Tuning a minibinder against malonyl-[acyl-carrier protein] O-methyltransferase

The target is malonyl-[acyl-carrier protein] O-methyltransferase from Eubacteriales, or possibly one domain of it: MIDKEKLKRRFSRNAKNYDEYANVQKKMGSFLVDNLVKHTIIECSQIKKILEIGCGTGYVTRKLANDYPNAQITAVDIAPGMIELVKSTIQNNNIDFICADIEEIYIVDNYDLIVSNATFQWLNDFEKTVARLIGILNENGILCFSTFGQHTFQELHEAFDKAKNILEIEGAVSPGQVFYSLNDLEQIIYSLMGQNNQNGLNIHSFESYEREYFDRCIDFLNTVKKIGANKSQRGKNTSNPGFIEKVIEIYDNDYSADNKVVATYHNLYFYLVNNRFNAIG

The starting design is a 70-residue minibinder: MEEFIEYVLRFVRKYIKKSDYKYKEIEKLIYDAYESGNREALDRIYDYLEDNDYDGELMIILYFFFEFFF

Predicted complex (target, then binder):
Amino acid sequence: MIDKEKLKRRFSRNAKNYDEYANVQKKMGSFLVDNLVKHTIIECSQIKKILEIGCGTGYVTRKLANDYPNAQITAVDIAPGMIELVKSTIQNNNIDFICADIEEIYIVDNYDLIVSNATFQWLNDFEKTVARLIGILNENGILCFSTFGQHTFQELHEAFDKAKNILEIEGAVSPGQVFYSLNDLEQIIYSLMGQNNQNGLNIHSFESYEREYFDRCIDFLNTVKKIGANKSQRGKNTSNPGFIEKVIEIYDNDYSADNKVVATYHNLYFYLVNNRFNAIG
Amino acid sequence: MEEFIEYVLRFVRKYIKKSDYKYKEIEKLIYDAYESGNREALDRIYDYLEDNDYDGELMIILYFFFEFFF
């Protein structure tokens, strides 16, 4: 279970500097939105109501406002510091910003487009949340989202494993929560289609890899801190204070080239289209 | 309990001399965080380190150590 109070505090604390560190997330957001036309079955001008989940500093919010100038946008983020910042920088009268946990808020509207970039990895109940969002799509509406997959930070995971072996630590110790594989998420979403695809969903998904380079592991870890570190899994002998130092040493030695270290991001993208022809009146 | 704090303080001493007044201040913040067990106490440690230009290696290693073990 992700501690929602800790999540709120971390993102609020880092809101002013988020854009400096969230370069992969910005690329993800651009890709997610730019590829919407390939998956929409209604004209751009027919999109009138948009829900954005995890709006952060408003990078994707600005793209949505530009691409859909006649749409009403509701933009949600759990972090008060993010909402406070984005309200000060985006003054469009067709955008409503809401500080709320999407897993707890009651939504009375239906939407033509629901967009979420690099946010769903923070959900405690992915399946329930996606099911609810599908249920509030208008006819021919689309839910699209990006998230991080299981190979994200694979170099760090490998360095953790190497450090465990060198220090002879038993049990599971990992640098954060286990991210889903593409197949895991596909299976969950497939289960939401119901018997004989009663919900009329058309699903398109794909994955990609982005690599970011840092002078040293410590600079990468600073970035992880700024964008949120996941809880480690509880394991035996986890109270070794030299463990992090060993991880850094291994990382700097084993994943460096040309005086840089590499960190891998595994990006997952989903486009879910509601193909129901029966309007709910 | 006492072993946890001693491991953390041993690490801090690599960066801050025991004779430095800042060491005594961070030591108190670490004890307070351990005794309270709450996350606001950890934030005070991070704020102190940032405010005193220890926002590099010391900060980052302590941050991940506390996030894994606290």

The binder's fourth helix lies against a largely hydrophobic target patch that includes Phe160, Ile218, Leu221, Val224 and Ile244. Its third helix faces the target's charged Asp3, Lys6, Arg9 and Arg13, and its first helix meets target Pro241 and Glu245. All structures and outcomes here are a structural model's predictions, unverified by experiment.

Design 1 combines Glu40Asp and Tyr63Glu. Binder Glu40, in helix 3, grazes target Arg9, while Tyr63, in helix 4, rests against target Lys225. If both substitutions were made, would predicted binding suffer?

Prediction: Yes, severely. The binder has no reliable placement, so the pair is dropped. Losing the aromatic ring beside Lys225 may matter, but the two effects cannot be separated.

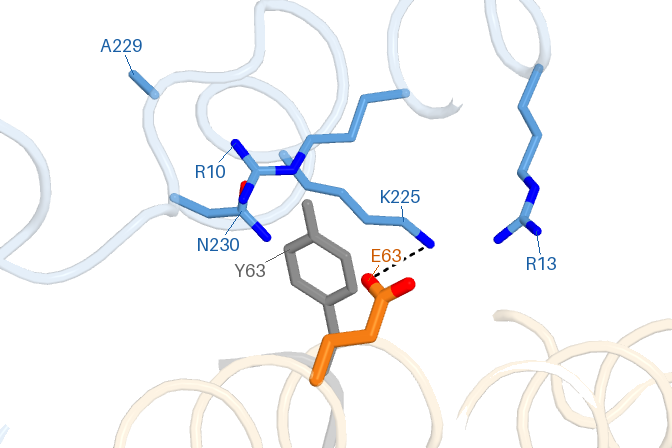
Tyr63Glu, with the old side chain in gray, the new one in orange, and target residues including Arg10, Arg13 and Lys225 in blue. Only one of the repeated predictions is pictured each time, with dashes for its possible hydrogen bonds; some don't hold up in repeat predictions, and the text doesn't count them.

Design 2 makes Ile60Ser in helix 4, where the isoleucine nestles against target Ile218, Leu221 and Asn222. Is modelled binding tighter, looser or the same?

Prediction: Much looser, with no dependable bound arrangement. Small, polar serine probably leaves the two hydrophobic target side chains uncovered. Ile60 stays.

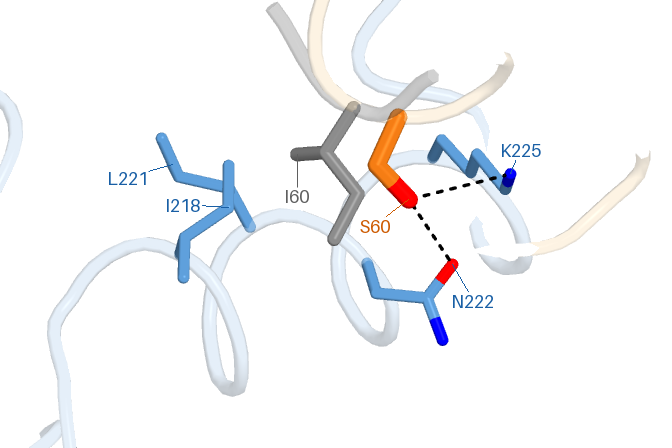
Ile60Ser beside target Ile218, Leu221 and Asn222.

Design 3 makes Tyr63Trp, changing the ring that lies against target Lys225. Would this likely compromise the binder's predicted hold?

Prediction: Yes, it likely would. The binder's position becomes uncertain, leaving no new contacts to inspect. The larger ring may fit poorly here, and tyrosine is retained.

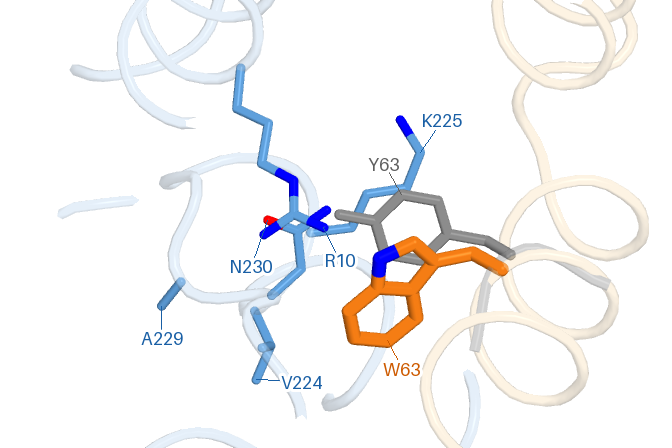
Tyr63Trp near target Arg10, Lys225 and Asn230.

Design 4 makes Glu67Gln in helix 4, where the glutamate forms a salt bridge with target Lys6. How would you characterise the computed effect on binding?

Prediction: Unfavourable, and no convincing complex emerges. Glutamine has nearly the same shape but no charge, which suggests that the charge matters beside this basic stretch of the target. Glu67 stays.

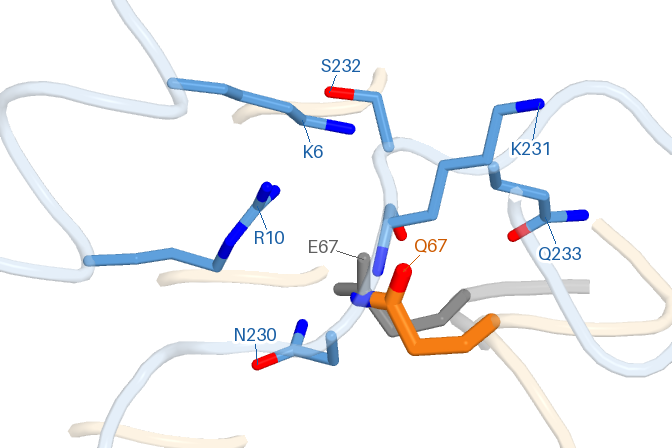
Glu67Gln with target Lys6, Arg10 and Lys231.

Design 5 makes Arg39Tyr in helix 3. The arginine forms a salt bridge with target Asp3 and also lies against the positively charged target Lys6. Is the substitution expected to be favourable or unfavourable?

Prediction: Favourable. Tyr39 still touches both residues and forms a hydrogen bond with Asp3. It probably relieves repulsion from Lys6 while preserving the packing. This becomes the best design so far, and the base for further substitutions.

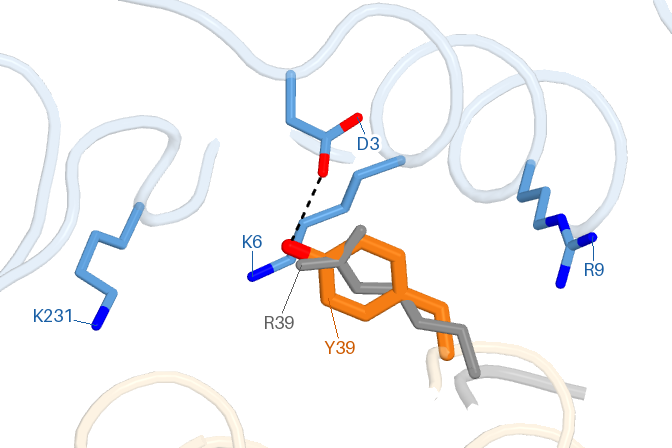
Arg39Tyr beside target Asp3, Lys6 and Arg9.

Design 6 makes Glu57Trp in helix 4, where the glutamate touches target Ile218. How should its predicted binding rank against the best design so far?

Prediction: About level. Trp57 reaches target Ile248 as well as Ile218, and binder Ile61 gains contact with target Glu245. These additions bring no clear benefit, for reasons the contacts do not reveal. Glu57 is kept.

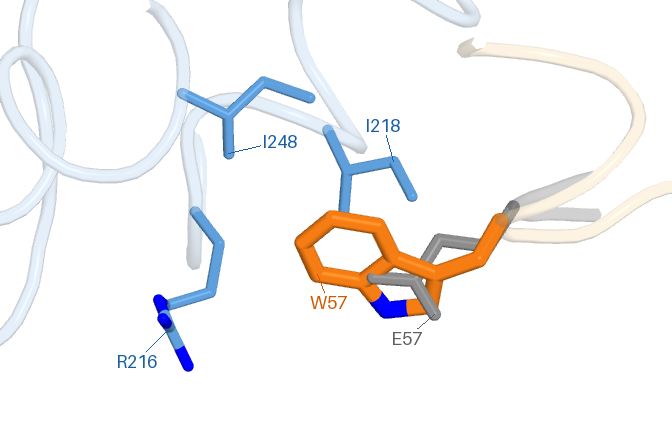
Glu57Trp with target Arg216, Ile218 and Ile248.

Design 7 makes Phe64Ser in helix 4. The phenylalanine sits among target Leu221, Val224, Lys225 and Ile244. Would modelled binding suffer?

Prediction: Yes, greatly, and the binder finds no well-defined position. Serine presumably cannot fill the hydrophobic space that the ring occupies, so Phe64 remains.

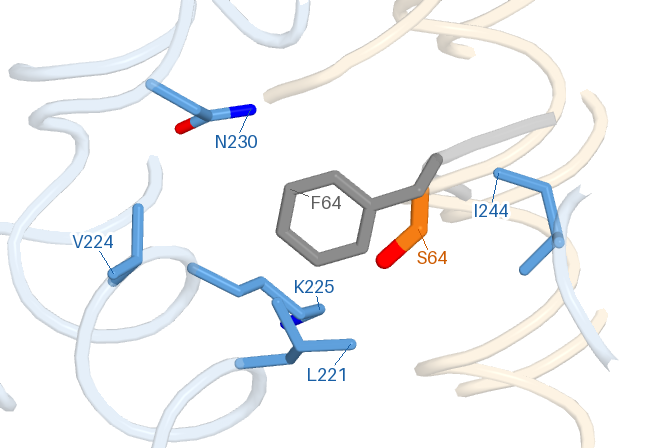
Phe64Ser among target Leu221, Val224, Lys225 and Ile244.

Design 8 pairs Ile60Ala with Phe68Arg, both in helix 4. Ile60 meets target Ile218, Leu221 and Asn222, while Phe68 meets target Phe160, Pro175 and Lys231. What is your verdict on predicted binding: tighter, looser or the same?

Prediction: Far looser, without a trustworthy placement. Alanine offers less hydrophobic surface, and arginine brings charge into a mostly nonpolar spot. Either or both could be responsible, and neither is kept.

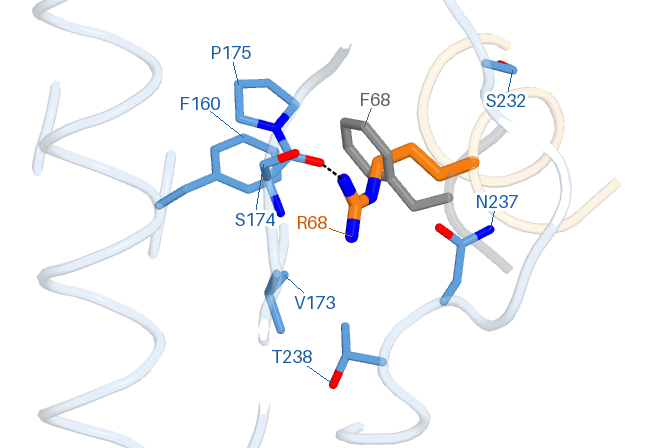
Phe68Arg near target Phe160, Val173 and Pro175.

Design 9 makes Glu67Leu, replacing the salt-bridge partner of target Lys6. Is the modelled hold likely to be compromised?

Prediction: Yes, badly. Leu67 touches target Lys231, but the bridge is gone. Binder Asp43 and Tyr46 gain contacts, while Tyr39 loses its hydrogen bond to target Asp3 and binder Glu50 its bridge to target Arg13. With glutamine also faring poorly, the negative charge looks important. Glu67 stays.

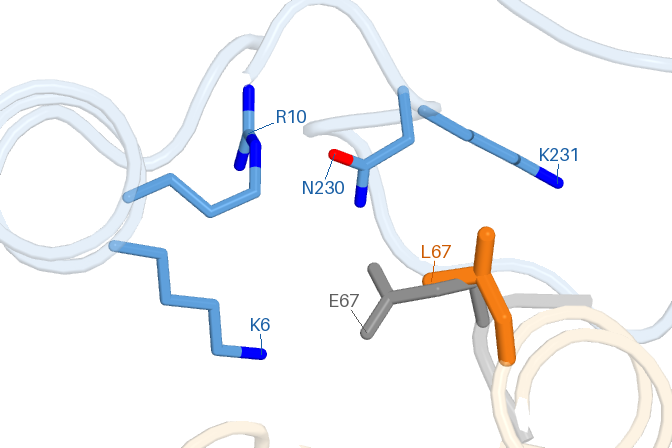
Glu67Leu with target Lys6, Arg10 and Lys231.

Design 10 combines Tyr39Glu and Phe68Leu. Tyr39 contacts target Asp3 and Lys6, and Phe68 lies against target Phe160, Pro175 and Lys231. What is the expected effect on binding?

Prediction: Favourable; binding improves. Glu39 forms a salt bridge with target Lys6 and touches Arg9. Leu68 fits against target Phe160 and Phe243, although binder Phe69 loses contact with target Ser239. Better charge pairing, a better hydrophobic fit or both may explain the gain. Both substitutions enter the best design so far.

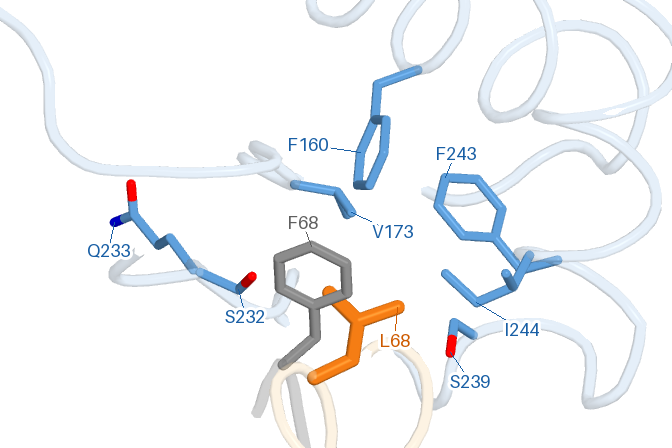
Phe68Leu beside target Phe160, Val173 and Phe243.

Design 11 combines Asp47Ala and Phe64Leu. Asp47, in helix 3, forms a salt bridge with target Arg13, and Phe64 contacts target Leu221, Val224, Lys225 and Ile244. Is the pair favourable or unfavourable for computed binding?

Prediction: Strongly unfavourable, leaving the bound arrangement unresolved. The missing charge, the smaller side chain at position 64 or both may be to blame. The pair is discarded.

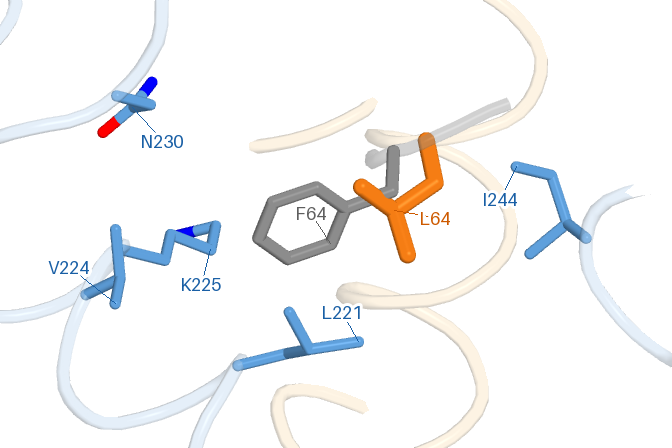
Phe64Leu among target Leu221, Val224 and Ile244.

Design 12 makes Phe11Asp and Glu39Tyr. Phe11, in helix 1, leans on target Glu245, while Glu39 pairs with target Lys6 and touches Arg9. Where should its modelled binding rank against the best design so far?

Prediction: Far below. Asp11 touches target Pro241 but puts a negative charge near Glu245. Tyr39 still touches Lys6 and Arg9, without the salt bridge. Repulsion and lost attraction plausibly outweigh a new bridge from binder Glu57 to target Arg216. Neither substitution is kept.

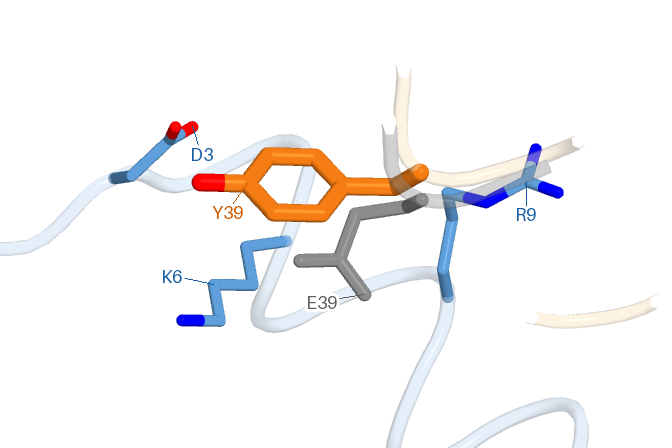
Glu39Tyr beside target Asp3, Lys6 and Arg9.

Design 13 makes Tyr7Asn in helix 1, where the tyrosine just brushes target Pro241. If this substitution were made, would predicted binding suffer?

Prediction: No, it would improve. Asn7 settles against target Ser239 and Asn240 and forms a hydrogen bond with the Ser239 backbone, though binder Asp43 loses some packing with target Arg9. A short polar side chain seems to suit this target loop. Asn7 joins the best design so far.

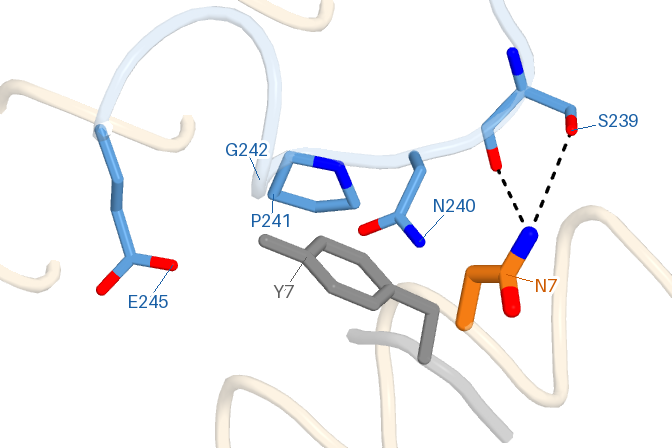
Tyr7Asn with target Ser239, Asn240 and Pro241.

Design 14 combines Asp43Glu and Tyr63Phe. Asp43, in helix 3, forms salt bridges with target Arg9 and Arg13, and Tyr63 rests on target Lys225. Do you expect tighter, looser or unchanged binding?

Prediction: Much looser. Glu43 pairs with Arg13 and Lys225, leaving Arg9, and Phe63 touches target Asn230 as well as Lys225. Other contacts form, but binder Glu39 loses its bridge to target Lys6, and binder Phe64 its contact with target Ile244. The longer acid or the missing hydroxyl may shift the interface. Both are set aside.

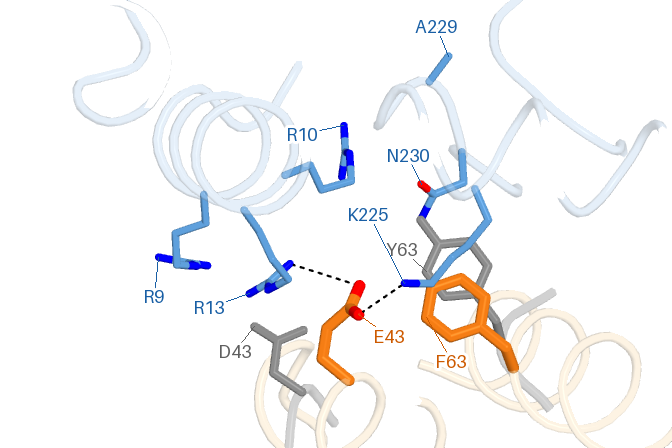
Asp43Glu and Tyr63Phe with target Arg9, Arg13, Lys225 and Asn230.

Design 15 makes Phe4Ile and Gly37Lys. Phe4, in helix 1, skims target Ser239, while Gly37, in a loop, has no lasting target contact. Would the pair likely compromise the predicted hold?

Prediction: Yes, severely. Ile4 rests against Ser239, and Lys37 makes no consistent contact. Helix 3 gains some interactions, but binder Glu39 loses its bridge to target Lys6, and binder Met59 and Phe64 lose contact with target Lys225 and Val224, respectively. Replacing a flexible glycine might strain the loop, though the contacts do not establish a cause. Neither is kept.

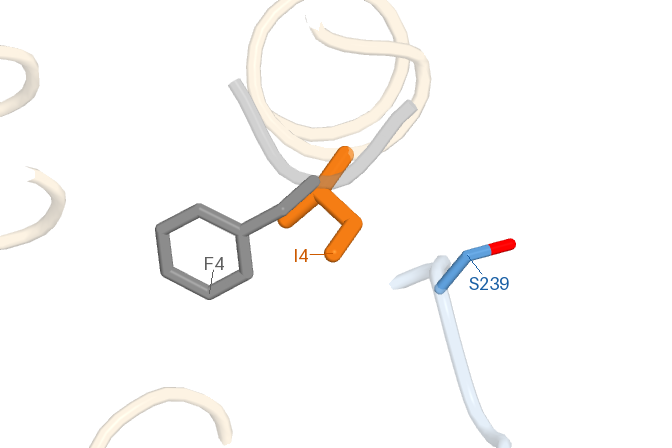
Phe4Ile beside target Ser239.

The best design overall is design 13, predicted to bind far better than the start. It carries Tyr7Asn, Arg39Glu and Phe68Leu: MEEFIENVLRFVRKYIKKSDYKYKEIEKLIYDAYESGNEEALDRIYDYLEDNDYDGELMIILYFFFELFF

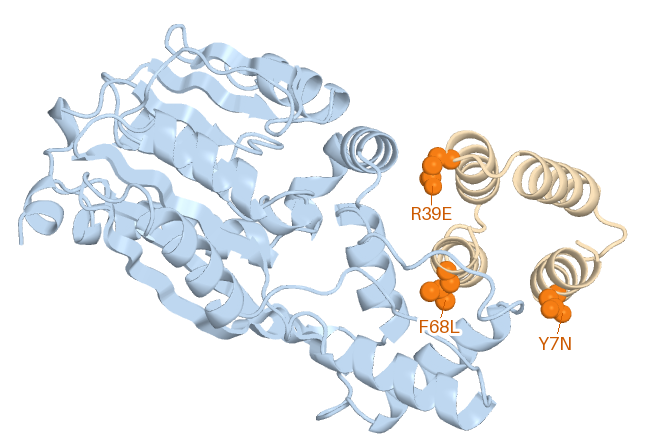
The final complex, with the target in pale blue, the binder in pale orange, and side chains that differ from the start as orange spheres.

The predictions favour a hydrophobic face on binder helix 4: Ile60 against target Ile218 and Leu221, Ile61 against Ile244 and Ile248, and Phe64 against Leu221, Val224 and Ile244. They favour tyrosine at position 63 and accommodate phenylalanine or leucine at 68. The target's basic helix is best met by acids, with binder Glu39 facing Lys6, Glu40 and Asp43 facing Arg9, Asp43 and Asp47 facing Arg13, and Glu67 facing Arg10 in the final complex. On helix 1, they favour Asn7 for the backbone of target Ser239, with binder Phe11 and Lys14 beside target Glu245.

The predictions argue against serine at 60 or 64, tryptophan at 63, an uncharged residue at 67 and arginine at 39. Less certainly, because the substitutions come in pairs, they discourage an acid at 11, arginine at 68, replacing Gly37, and even conservative changes at 43, 63 and 64.